The target is a bacterial PTS EIIB type-2 domain-containing protein. Its binding site is a helix and the loop leading into it, with a second loop alongside.

Target sequence: MSSAKYRALVCCRAGMGSSAMLKIKCDQVINEEGYSIATETGNLDAIQDFDGDLVITMSDLAEELLADAKIAHVAGIRNIVDKKEIKEQLEAFLEAVEA

The starting design is a helical minibinder of 81 residues: SSEEEREEITEIIAFEVFQEIDRIARKYKSVKSSPEARILINRLERLLEVAEKYDSDFAKAARKIIKKLLKEYRKKLKKLQ

Backbone model:
Amino acid sequence: MSSAKYRALVCCRAGMGSSAMLKIKCDQVINEEGYSIATETGNLDAIQDFDGDLVITMSDLAEELLADAKIAHVAGIRNIVDKKEIKEQLEAFLEAVEA
Amino acid sequence: SSEEEREEITEIIAFEVFQEIDRIARKYKSVKSSPEARILINRLERLLEVAEKYDSDFAKAARKIIKKLLKEYRKKLKKLQ
């Protein structure tokens, strides 16, 4: 499936629609910048079983996941259509794991 | 440019479509009667018509989700009758 170096789960509390939109926006940024990140979507239950590298979600859920401390890397997005924010979050992740 | 404007409009429409998908799915979780199910199925069918007007990656993803939900909801409708 993935030849990418990293795996990310895209999941939004609002549902499948928001998750699909966020995933497409993330994929646009990943493709434009050439990041080696493969995305997949899932429901909220998939987060606890996810064995990849990054969870990408909206900022409200991101704050909850970071407080739980079980997920090493969480990117929280405030505006789903904001490619600059998505790029900043993905680059912050890459810097953290490739440093 | 006019291509950038078209993409922005398409994304705005896609955003509205995805939000409507989420609203329908939330309402469907509590559906207990055939009339309620038919209303939501009807809404999904109209939404599919909107998504069929576009050829973007967003429209393709929306159609896939809507068709999956229609299949699920039509099956549940049979059980309610």
């Amino acid at each position: 499936m993935s030849s990418a170096k990293y795996r990310a789960l895209v999941c939004c509390r609002a549902g499948m629609g928001s998750s699909a939109m966020l995933k497409i926006k993330c994929d646009q940024v990943i493709n434009e910048e050439g990041y080696s990140i493969a995305t997949e979507t899932g429901n909220l239950d998939a987060i606890q079983d996810f064995d990849g590298d990054l969870v990408i979600t909206m900022s409200d859920l991101a704050e909850e996941l970071l407080a739980d401390a079980k997920i090493a890397h969480v990117a929280g997005i405030r505006n789903i259509v904001d490619k600059k924010e998505i790029k900043e979050q993905l680059e912050a992740f890459l810097e953290a794991v490739e440093a | 440019s006019s291509e950038e404007e078209r993409e922005e409009i398409t994304e705005i429409i896609a955003f509205e479509v995805f939000q409507e998908i989420d609203r329908i799915a939330r309402k469907y979780k509590s559906v207990k009667s055939s009339p309620e199910a038919r209303i939501l199925i009807n809404r999904l069918e109209r939404l599919l018509e909107v998504a069929e007007k576009y050829d973007s990656d967003f429209a393709k993803a929306a159609r896939k989700i809507i068709k999956k939900l229609l299949k699920e909801y039509r099956k549940k409708l049979k059980k309610l009758q």

On the binder's first helix, E11 pairs with target K25, F15 and F18 cover the area around target M21, and D22 and R26 meet the target stretch from A14 to S18. On its third helix, F58 lies against target M21, I24 and K25, while I65 and L69 meet target M16.

All structures and binding outcomes here come from computation, and none has been measured. Each mutant is made from, and compared with, the best design so far, called the reference. Mutations always name binder residues.

## Mutant 1: A14G/D22E

What happens when binder A14, which grazes target M21, becomes glycine and D22 becomes glutamate? D22 nestles against target A14, G15 and G17, hydrogen bonding to the backbone of M16, G17 and S18 and to the S18 side chain.

Predicted binding is greatly reduced, and no reliable pose emerges. Glutamate may be too long for this niche, and glycine may loosen the helix, but their effects cannot be separated.

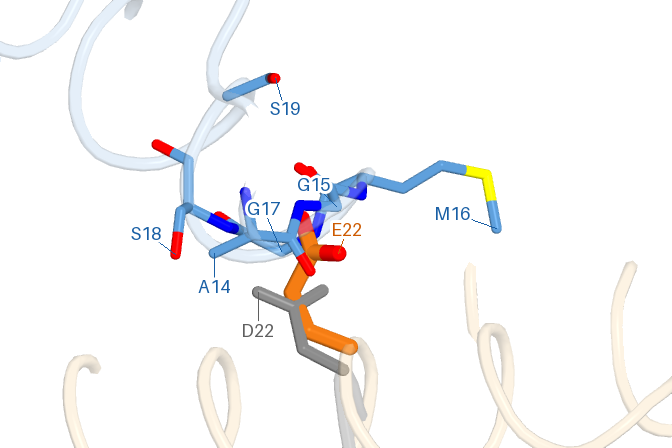
D22E overlaid on the reference pose near target A14 to S19, with the old side chain gray, the new one orange and target residues blue. The close-ups each come from a single predicted structure, whose polar contacts are dashed; some don't hold up in repeat predictions, and the text doesn't count them.

## Mutant 2: D57E/F58Y

D57 brushes target I24, and F58 rests against target M21, I24 and K25. What do a longer acid and an added ring hydroxyl do?

Predicted binding is improved, and this mutant becomes the reference. E57 now lies against I24, Y58 stays on M21 and I24, and both hydrogen bond to target Q28. Reaching that amide while keeping the nonpolar contact probably helps, though neither mutation can be credited alone.

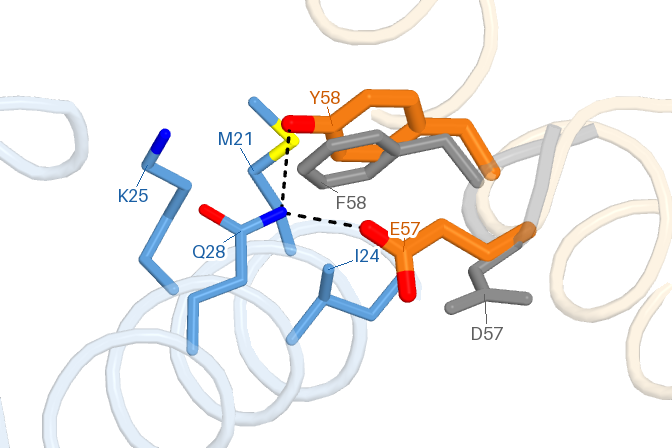
D57E/F58Y beside target M21, I24, K25 and Q28.

## Mutant 3: I65K

Can lysine stand in for I65, which leans on target M16?

Predicted binding is sharply reduced, and the binder cannot be placed with confidence. A charged group is probably a poor partner for methionine's nonpolar side chain.

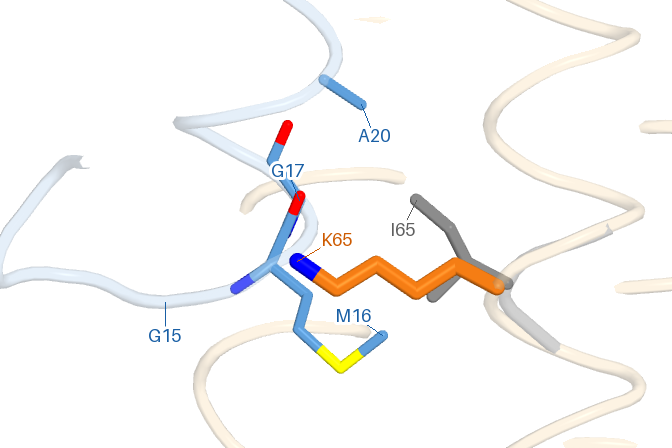
I65K overlaid on the reference pose near target G15, M16, G17 and A20.

## Mutant 4: I65Q

How does uncharged glutamine fare in place of I65 against target M16?

Again predicted binding is greatly reduced, with no dependable pose. This suggests that polarity, even without charge, suits the spot poorly.

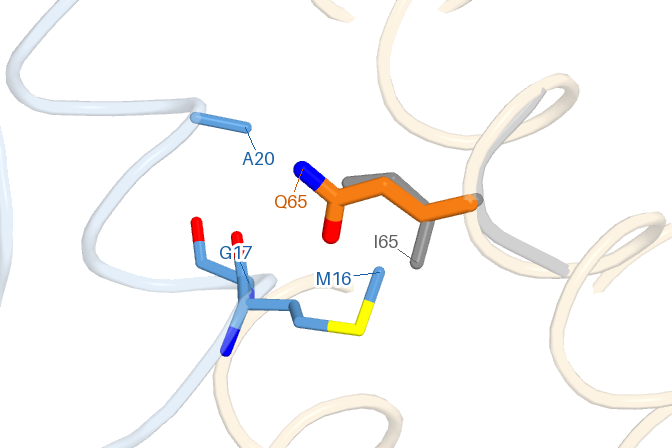
I65Q overlaid on the reference pose near target M16, G17 and A20.

## Mutant 5: E11F/D22Q

E11 forms a salt bridge with target K25, and D22 hydrogen bonds to target M16 through S18. What follows when they become phenylalanine and glutamine?

The result is a large reduction in predicted binding and an uncertain pose. Phenylalanine cannot form a salt bridge, and glutamine is longer than aspartate and neutral, so either could be responsible.

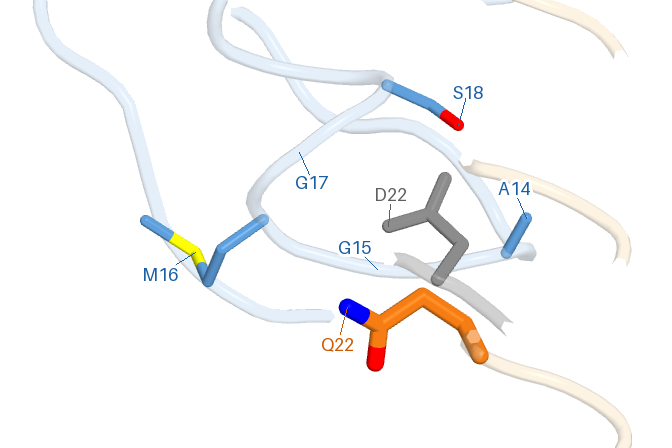
D22Q beside target A14 to S18.

## Mutant 6: I65V

What if I65, against target M16, is shortened by one carbon to valine?

Predicted binding is reduced. V65 still touches M16, but binder R26 loses its hydrogen bond to the backbone of target A14. The smaller side chain may fill the space less well.

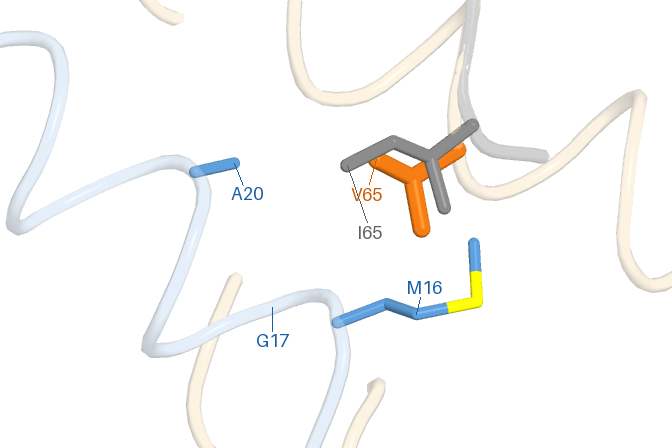
I65V beside target M16, G17 and A20.

## Mutant 7: E11D

Does the length of E11, the salt-bridge partner of target K25, matter?

With aspartate, predicted binding is essentially unchanged, so the reference keeps E11. D11 holds the bridge and touches target V81. Binder A14 also settles against target M21, and Y58 touches and hydrogen bonds to K25, without evident benefit. Either acid seems to serve.

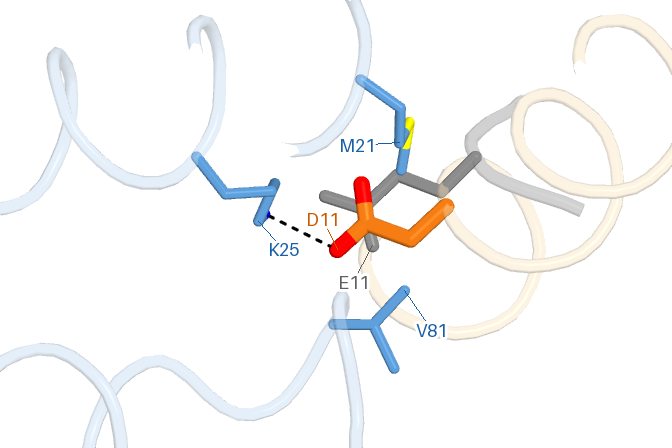
E11D beside target M21, K25 and V81.

## Mutant 8: D22V

How does valine do in place of D22, which hydrogen bonds to target M16 through S18?

This mutation alone greatly reduces predicted binding and leaves no trustworthy pose. Backbone NH groups at the start of a helix welcome a carboxylate, and valine probably covers them without offering any acceptor.

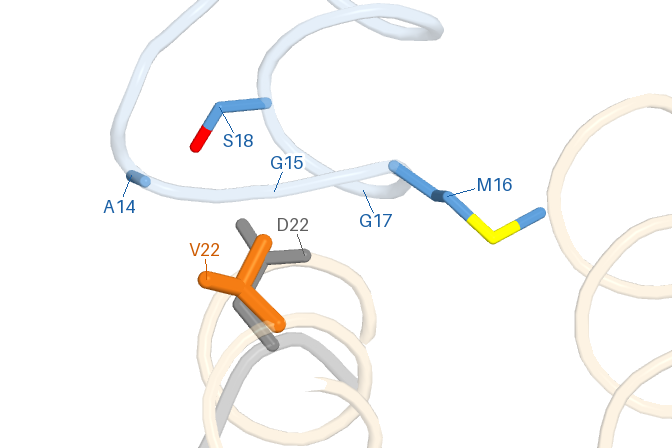
D22V overlaid on the reference pose near target A14 to S18.

## Mutant 9: I65L

What happens when I65, touching target M16, becomes its isomer leucine?

Predicted binding is about unchanged, and I65 stays. L65 keeps the M16 contact, binder I21 joins it there, and Y58 meets target K25. Size and nonpolar character appear to matter more than branching.

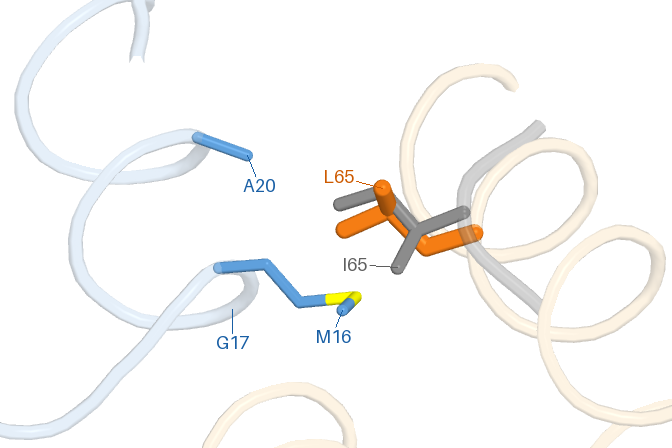
I65L beside target M16, G17 and A20.

## Mutant 10: D22S

Can serine take over the hydrogen bonds from D22 to target M16 through S18?

Predicted binding is strongly reduced, and no clear pose is found. A short, neutral hydroxyl probably lacks the reach and charge of the carboxylate.

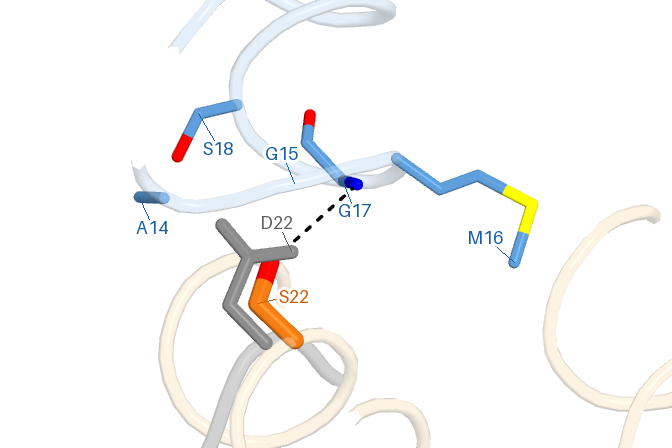
D22S beside target A14 to S18.

## Mutant 11: F15L

In the reference, F15 rests on target I80. What does the smaller leucine do?

It improves predicted binding and is carried forward. L15 only skims target M21 and I80, but binder A14 now meets M21, and Y58 touches and hydrogen bonds to target K25. Removing the ring may let neighbors settle closer, although the same gains accompany E11D without benefit, so they are not a full explanation.

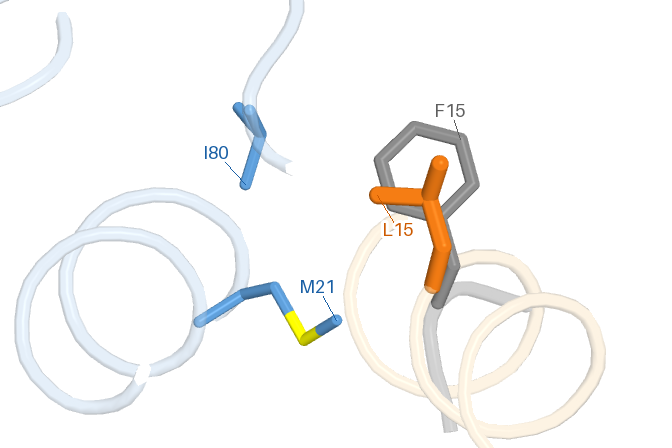
F15L beside target M21 and I80.

## Mutant 12: F18T/I21L

F18 covers target G17, A20 and M21, while binder I21 just reaches G17. How do threonine and leucine fare in their places?

Predicted binding is reduced by a wide margin. T18 touches target G17 and S18, and L21 makes no lasting contact. Binder A14 leaves target M21, and Y58 loses its bond to target Q28. Losing the ring's broad nonpolar cover is a plausible cause, but I21L may contribute.

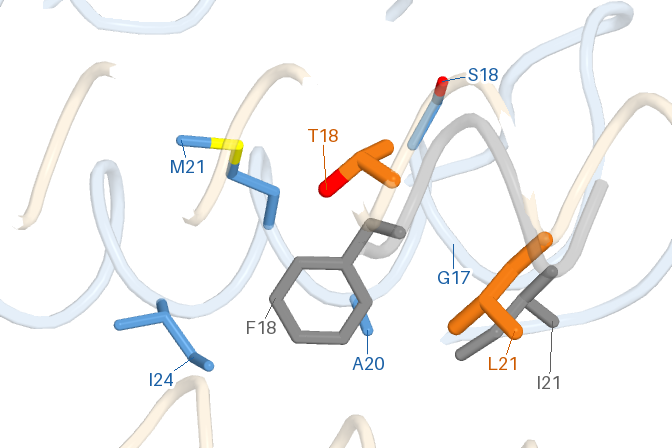
F18T/I21L beside target G17, S18, A20, M21 and I24.

## Mutant 13: K68E

Does reversing the charge of K68, which grazes target M16, make a difference?

Predicted binding is effectively unchanged, and the reference stands. E68 has no persistent target contact, so this position probably lies too far toward the rim for its charge to matter.

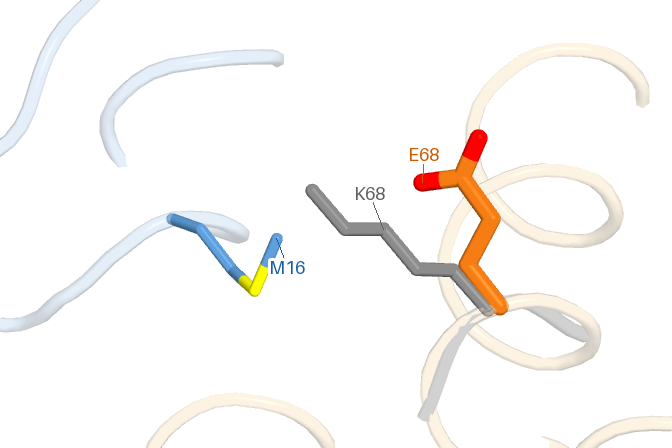
K68E beside target M16.

## Mutant 14: E11Q/I21V

E11 pairs with target K25, and binder I21 lightly touches target G17. What if they become glutamine and valine?

Predicted binding is greatly reduced, with no reliable placement. Loss of the salt bridge is a likely cause, though the smaller residue at binder position 21 cannot be ruled out.

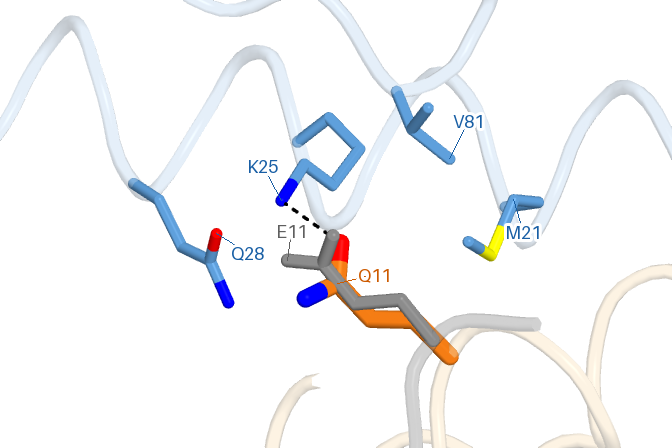
E11Q beside target M21, K25, Q28 and V81.

## Mutant 15: I21L/I65M

What comes of leucine at binder I21, which skims target G17, together with methionine at I65, which contacts target M16?

The pair reduces predicted binding. L21 has no stable target contact, M65 reaches both M16 and G17, and Y58 loses its hydrogen bond to target K25. Flexible methionine may cost more to hold in place, or leucine may disturb the binder's own packing.

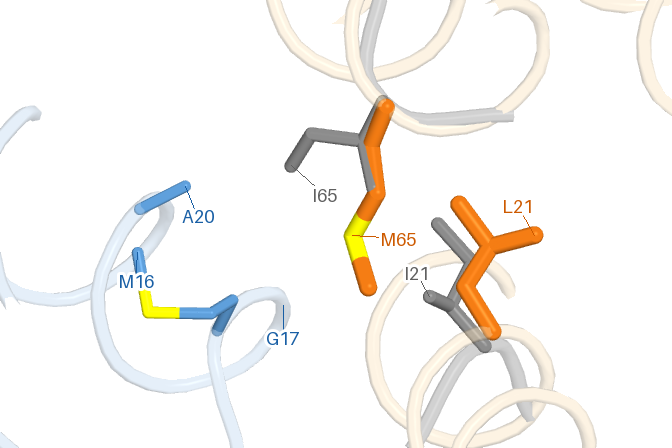
I21L/I65M beside target M16, G17 and A20.

## Mutant 16: A14F

Binder A14 sits against target M21. What does a much larger phenylalanine do here?

Predicted binding is improved, making this the reference. F14 itself has no consistent target contact. L15 now rests on M21, while Y58 no longer lies against target K25. The contacts do not explain the gain, though the ring might steady the binder's fold.

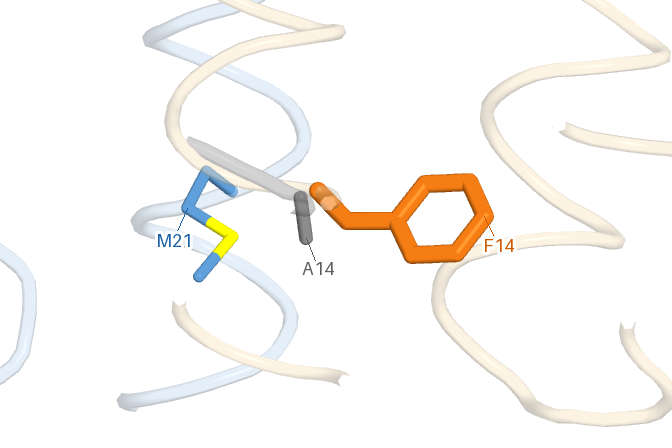
Binder A14F beside target M21.

## Mutant 17: D22S/I65L

D22 bonds to target M16 through S18, and I65 leans on M16. How do serine and leucine behave together in this reference?

Predicted binding is sharply reduced, and the pose is unresolved. Since D22S alone has a similar effect and I65L alone has little, serine is the likely cause.

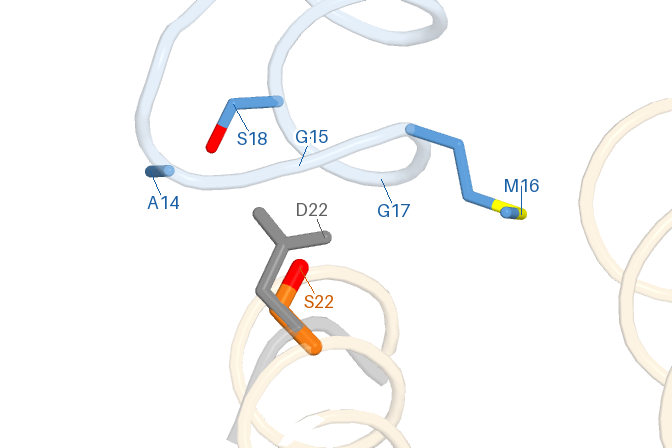
D22S beside target A14 to S18.

## Mutant 18: E52K

E52, on the binder's second helix, has no regular contact with the target. What does lysine do there?

It leaves predicted binding about unchanged and is not kept. K52 also stays clear of the target, which probably explains the indifference to charge.

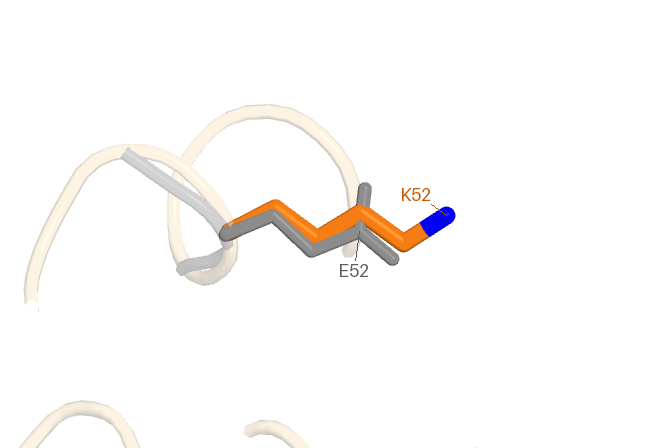
E52K, with no target residue near enough to be drawn.

## The best design

The best design is mutant 16, which carries A14F/F15L/D57E/F58Y. Its predicted binding is greatly improved over the start, and its interface is modelled with confidence.

Final sequence: SSEEEREEITEIIFLEVFQEIDRIARKYKSVKSSPEARILINRLERLLEVAEKYDSEYAKAARKIIKKLLKEYRKKLKKLQ

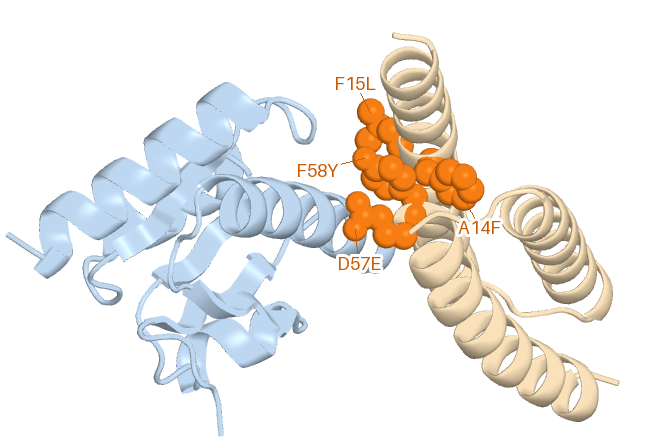
The final complex, with the target pale blue, the binder pale orange and side chains that differ from the start as orange spheres.

## What this target wants

Above all, the predictions favor aspartate at binder position 22, where it meets the backbone at the start of the target helix. Every mutant that replaces it has greatly reduced predicted binding. They also favor an acid of either length at position 11, facing target K25, although that charge is only ever removed alongside another mutation.

On the nonpolar surface, the favored design lays F18 across target G17, A20, M21 and I24, and sets L69 and I65 against target M16, with leucine serving about as well at 65. Leucine is preferred to phenylalanine at position 15, and phenylalanine to alanine at 14, perhaps indirectly. E57 and Y58 together combine contact with target I24 and hydrogen bonds to target Q28.

The predictions argue against charged, polar or smaller side chains at 65 and, less certainly, against losing the ring at 18 or changing binder I21. Charge reversals at 52 and 68 make little predicted difference.